# Tuning a minibinder against cyclic pyranopterin monophosphate synthase

The starting design is a helical minibinder of 68 residues that rests its first two helices against the target, cyclic pyranopterin monophosphate synthase. All structures and outcomes here come from computation, not measurement.

Target sequence: MPDSAKLTHLNDAGQPAMVDVGAKQPTRRVARARSRVVLGPEIMALMKEGDLPTRKGPVFQTAILAGIMGAKRTSELIPLCHPLGLDNCQVTIEVDGPDAVLIECTATVTGKTGVEMEALTGASVAALTIYDMCKALSHDILIQETRLVSKTGGKQDFHHAG

Starting design: SKKVFIDLLHELSAEITKLSPEQDMKLLGLVHESGDKLMKIQAETGGDKKLIQKVKDDFRREFRKEAQ

Binder helix 1 lies along both the target helix carrying Q61, I64, L65 and I68 and the target strand around N88 and Q90. Binder helix 2 follows the same target helix from R73 to T62, then reaches the target loop containing E49 and P53. Each mutant is built on the current lead, the best design so far, and compared with it.

## 1. D24F

D24, in binder helix 2, touches target M69 and forms salt bridges with K72 and R73. What happens with phenylalanine here?

Result: The mutant is predicted to bind far worse. F24 lies against target L65 and M69, but both salt bridges disappear. Hydrophobic contact apparently cannot replace a negative charge beside these basic residues.

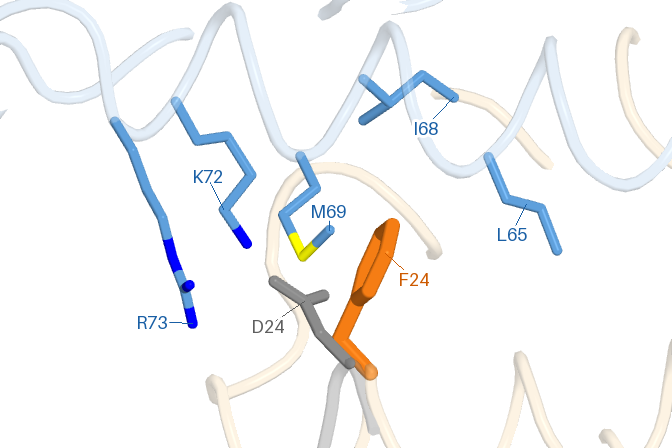
D24F, with the old side chain in gray, the new one in orange, and target L65, M69, K72 and R73 in blue. Throughout, dashed lines are the polar contacts of just the one model drawn; the text follows the consensus of the predictions, so the two can differ.

## 2. D36N

D36, also in binder helix 2, has no lasting contact with the target. Does removing its charge matter?

Result: The prediction is essentially unchanged. N36 makes no steady contact either, which probably explains the tolerance.

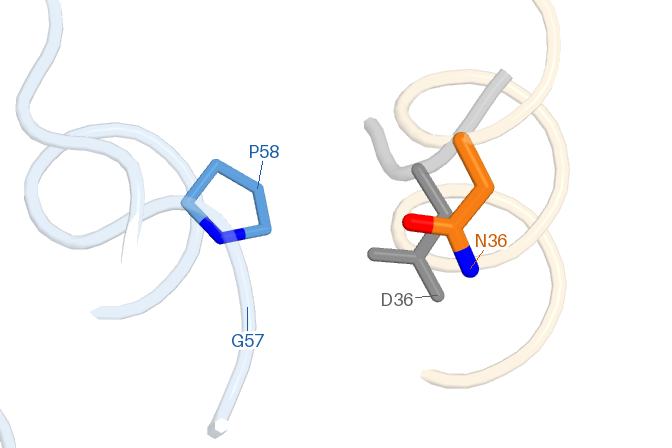
D36N, shown with target G57 and P58.

## 3. I6Y

I6, in binder helix 1, rests against target Q61 and I64. How does tyrosine fare in its place?

Result: It comes out behind in the prediction. Y6 keeps both contacts, reaches target F60 and hydrogen-bonds to the G50 backbone. These additions do not explain the setback, though fitting a bulky ring here may carry a cost.

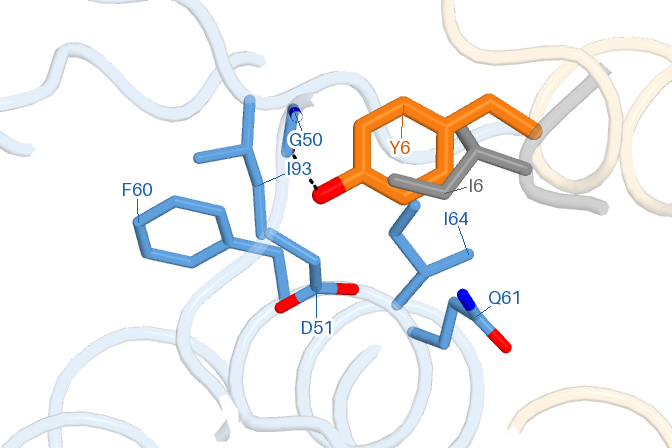
I6Y among target G50, F60, Q61 and I64.

## 4. Q53K

Q53 sits in binder helix 3, without a steady target partner. What does a positive charge do there?

Result: The mutant is level with the current lead by the score, presumably because K53 also stays clear of the interface.

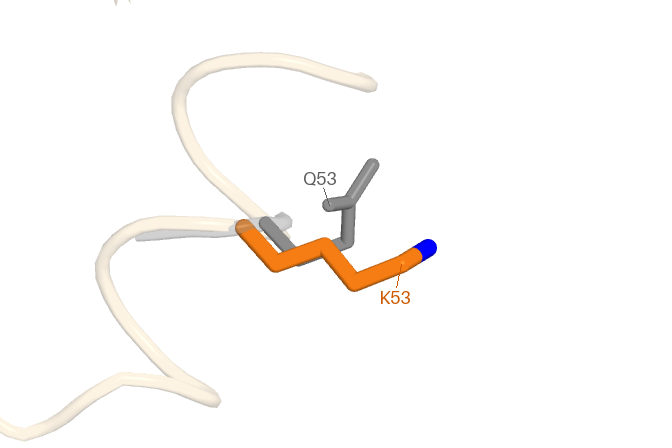
Q53K, with no target residue near enough to draw.

## 5. H10Q

H10, in binder helix 1, leans on T92 in the target strand. How does glutamine compare?

Result: Predicted binding stays about the same, and histidine is retained. Q10 hydrogen-bonds to target Q90 and the V91 backbone, perhaps only making up for the lost T92 contact.

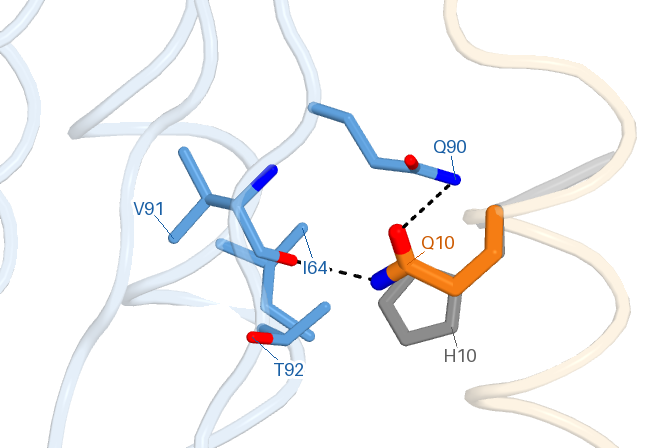
H10Q beside target Q90, V91 and T92.

## 6. F5M

F5, early in binder helix 1, lies against target Q61. What follows from exchanging its ring for methionine?

Result: The edit is predicted to stabilize the complex, and this mutant becomes the current lead. M5 still touches Q61, while binder L9 gains contact with target I64 and binder V31 loses contact with target L65. A flexible side chain may let helix 1 settle more snugly.

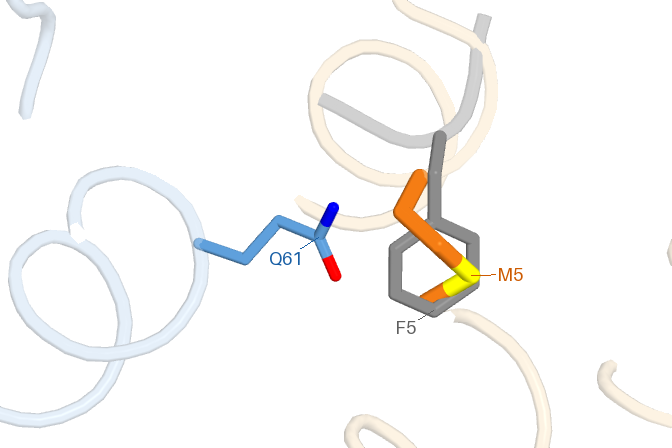
F5M next to target Q61.

## 7. T17Q

T17, in binder helix 1, nestles against target L86 and N88 and hydrogen-bonds to the C89 backbone. What does a longer polar side chain do?

Result: The mutant is far inferior by the score. Q17 keeps only the L86 contact, and the backbone hydrogen bonds from binder H10 and A14 to the target strand vanish. Threonine's short reach probably lets the helix lie close to that strand.

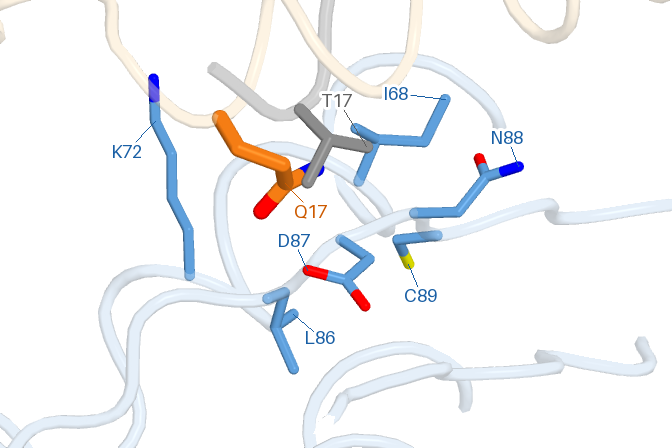
T17Q with target L86, N88 and C89.

## 8. L9A

L9, in binder helix 1, contacts target Q61 and I64. What is the effect of trimming it to alanine?

Result: This edit is predicted to destabilize the complex greatly. A9 only grazes target I64 and L65, suggesting that leucine's bulk is needed to cover this hydrophobic patch.

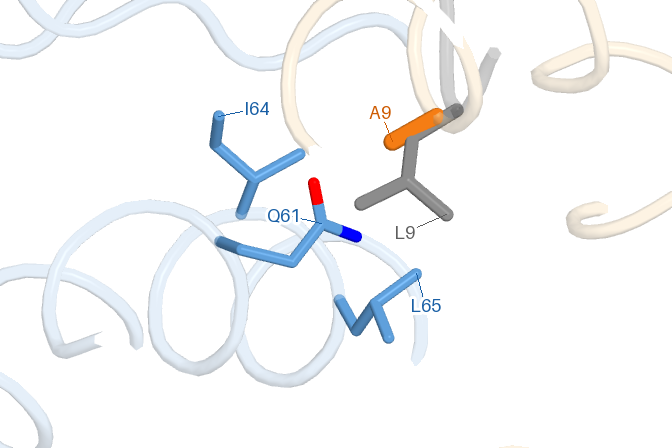
L9A facing target Q61, I64 and L65.

## 9. K3R/T17H/L27Y

In the current lead, K3 in the binder's opening loop just brushes target E49. Binder T17 holds target L86, N88 and C89, and L27 in binder helix 2 touches target L65. What if all three grow larger?

Result: The mutant comes out far behind in the prediction. It cannot be placed reliably on the target, so its contacts are unknown. T17H is a plausible cause given T17Q, but none of the three edits is isolated.

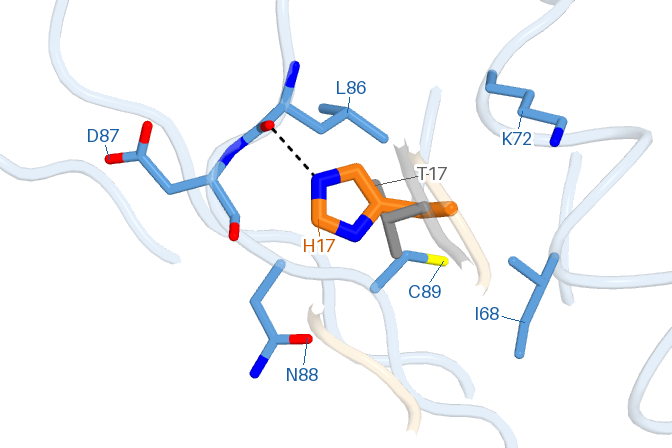
T17H with target K72, L86, N88 and C89.

## 10. H10Q

With M5 in place, binder H10 touches target T92 and makes a backbone hydrogen bond to Q90. How does glutamine fare in this setting?

Result: Again the prediction hardly moves, and histidine stays. Q10 hydrogen-bonds to target Q90 and the V91 backbone, and binder L9, I16 and V31 gain contact with target L65. Added contacts alone evidently do not ensure an improvement.

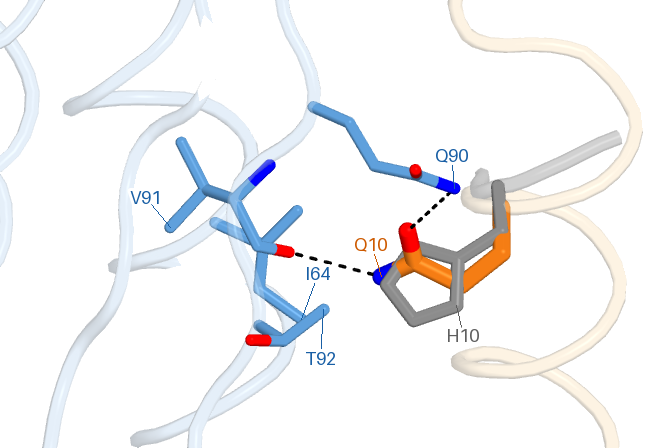
H10Q near target I64, Q90, V91 and T92.

## 11. K3N

Binder K3 makes only glancing contact with target E49. What happens with the shorter, neutral asparagine?

Result: The mutant is predicted to bind better and becomes the current lead. N3 hydrogen-bonds to target Q61 and the E49 backbone and rests on G50. Binder L9, I16 and V31 also gain contact with target L65. Since H10Q produces those same L65 contacts without benefit, asparagine's own interactions are the likelier cause.

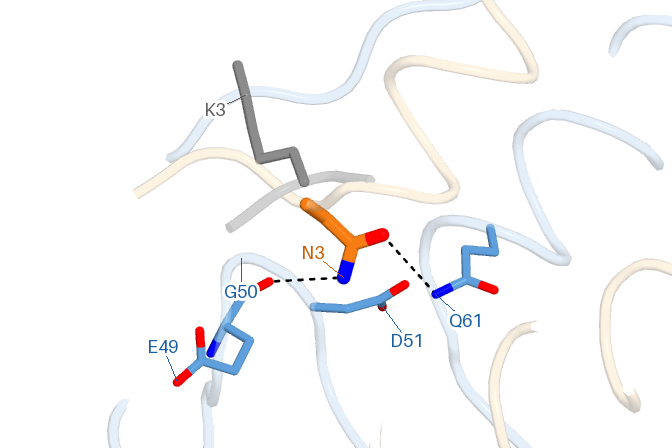
K3N among target E49, G50 and Q61.

## 12. H32Y

H32, in binder helix 2, sits against target P58 and hydrogen-bonds to T62. Does a larger ring change anything?

Result: The two designs are about even by the score, so the current lead stands. Y32 preserves both interactions and adds target G57, so either ring seems able to fill the role.

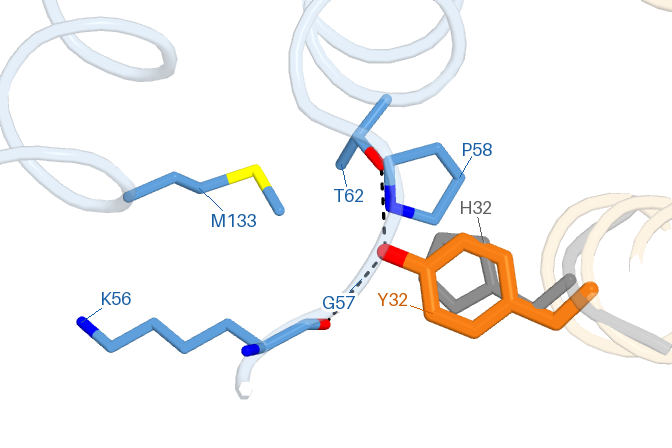
H32Y beside target G57, P58 and T62.

## 13. S1A/N3F/I16F

Binder S1 has no steady partner, while N3 links target E49, G50 and Q61. I16, in binder helix 1, covers target L65 and I68, and its backbone bonds to K72. How do an alanine and two phenylalanines fare?

Result: Together they are predicted to destabilize the complex severely. A1 remains free, F3 keeps target G50 but loses the hydrogen bonds, and F16 loses target I68. Binder L27 also parts from target L65. Either phenylalanine could be responsible, and their effects cannot be separated here.

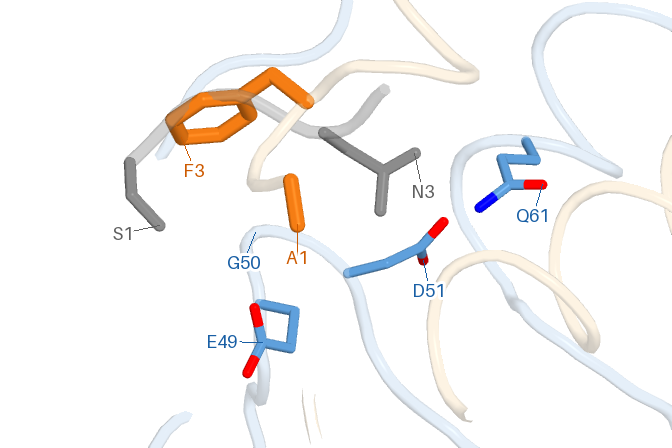
N3F and S1A, shown with target E49, G50 and Q61.

## 14. D24E

Binder D24 now touches target M69 and pairs with K72. What does the same charge do on a longer side chain?

Result: Predicted binding is about equal, and the edit is not kept. E24 retains both contacts and adds a salt bridge to target R73. Set beside D24F, this suggests that charge matters more than length.

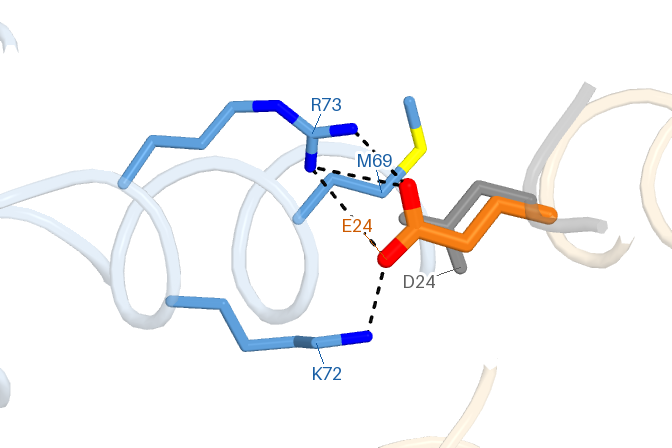
D24E facing target M69, K72 and R73.

## 15. A14L

A14, in binder helix 1, hydrogen-bonds through its backbone to target N88. What comes of enlarging it to leucine?

Result: The mutant roughly ties in the prediction, and alanine remains. L14 rests against N88 in place of that bond. Binder T17 gains target D87 while binder I16 loses target L65, so the changes may cancel.

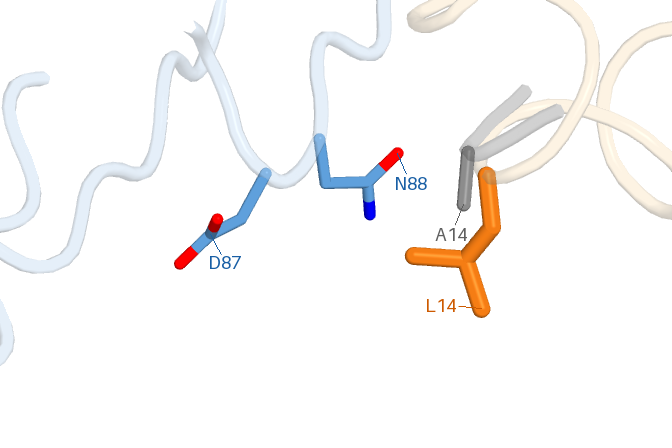
A14L next to target D87 and N88.

## 16. Q42T

Q42, late in binder helix 2, touches target E49. How does the shorter threonine compare?

Result: The score shows little difference, leaving the current lead in place. T42 still reaches E49, so length appears unimportant for this contact.

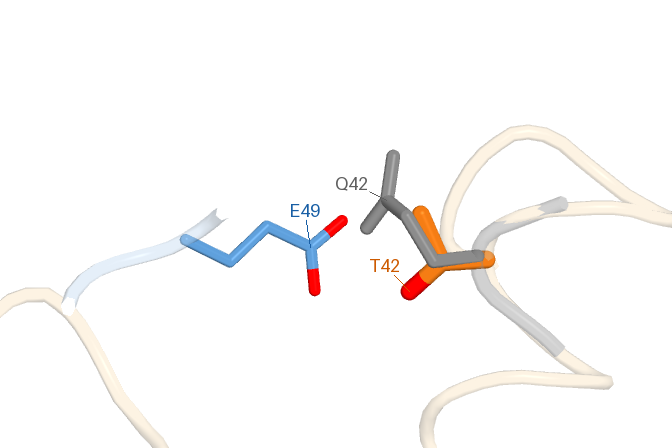
Q42T beside target E49.

## 17. H10N/D24E/G35S

Binder H10 now hydrogen-bonds to the target V91 backbone, and binder D24 engages target M69 and K72. G35, in binder helix 2, has no steady contact. What happens when all three change?

Result: The mutant is superior by the score and becomes the current lead. N10 makes a backbone hydrogen bond to target Q90, E24 pairs with target K72 and R73, and S35 hydrogen-bonds to target Q61. Binder M39 gains target P53, and a backbone bond to K72 shifts from binder I16 to T17. Because D24E alone is neutral, the gain may come from the other edits or from the combination.

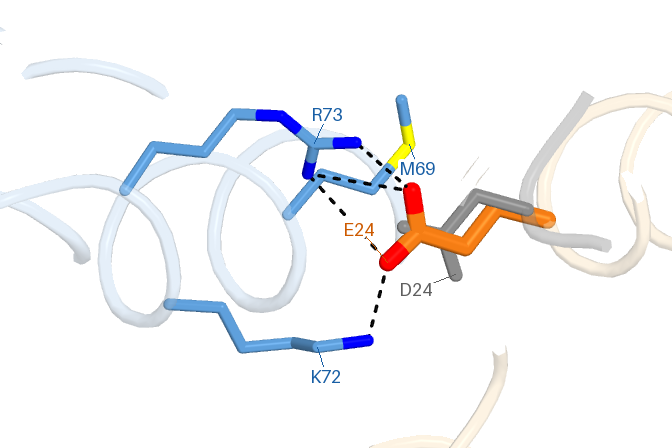
D24E with target M69, K72 and R73.

## The final design and what this target wants

The best design overall is mutant 17, which carries K3N/F5M/H10N/D24E/G35S. It is predicted to bind far better than the start, and its interface is modelled with confidence.

Final design: SKNVMIDLLNELSAEITKLSPEQEMKLLGLVHESSDKLMKIQAETGGDKKLIQKVKDDFRREFRKEAQ

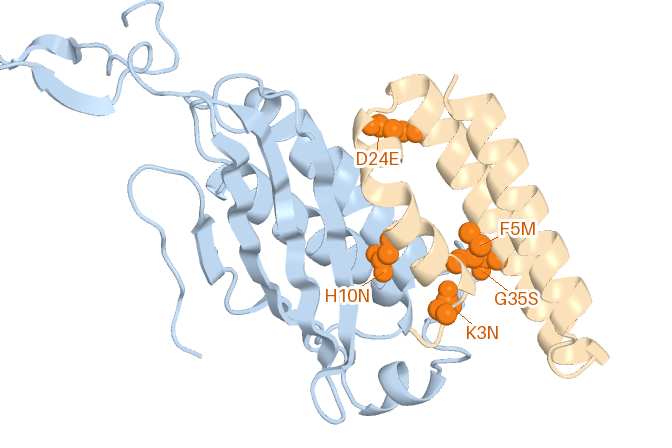
The final complex, with the target in pale blue, the binder in pale orange, and side chains that differ from the start as orange spheres.

The predictions favor a hydrophobic center with polar anchors around it. Binder I6, L9, I16, L27, L28 and V31 cover target I64, L65 and I68 with aliphatic side chains. Position 17 favors threonine, which reaches the target strand's backbone, and position 24 favors either acidic residue facing target K72 and R73.

Near target Q61, the predictions prefer asparagine at binder position 3 and methionine at 5. Binder N10 and S35 are supported only as part of a combination. Positions 14, 32, 36, 42 and 53 tolerate the substitutions tried without clear gain.

The edits to avoid on the binder are shrinking L9, lengthening T17, replacing the acid at 24 with a hydrophobic ring, and putting tyrosine at 6. Phenylalanines at 3 and 16 are also suspect, although they are only tested together.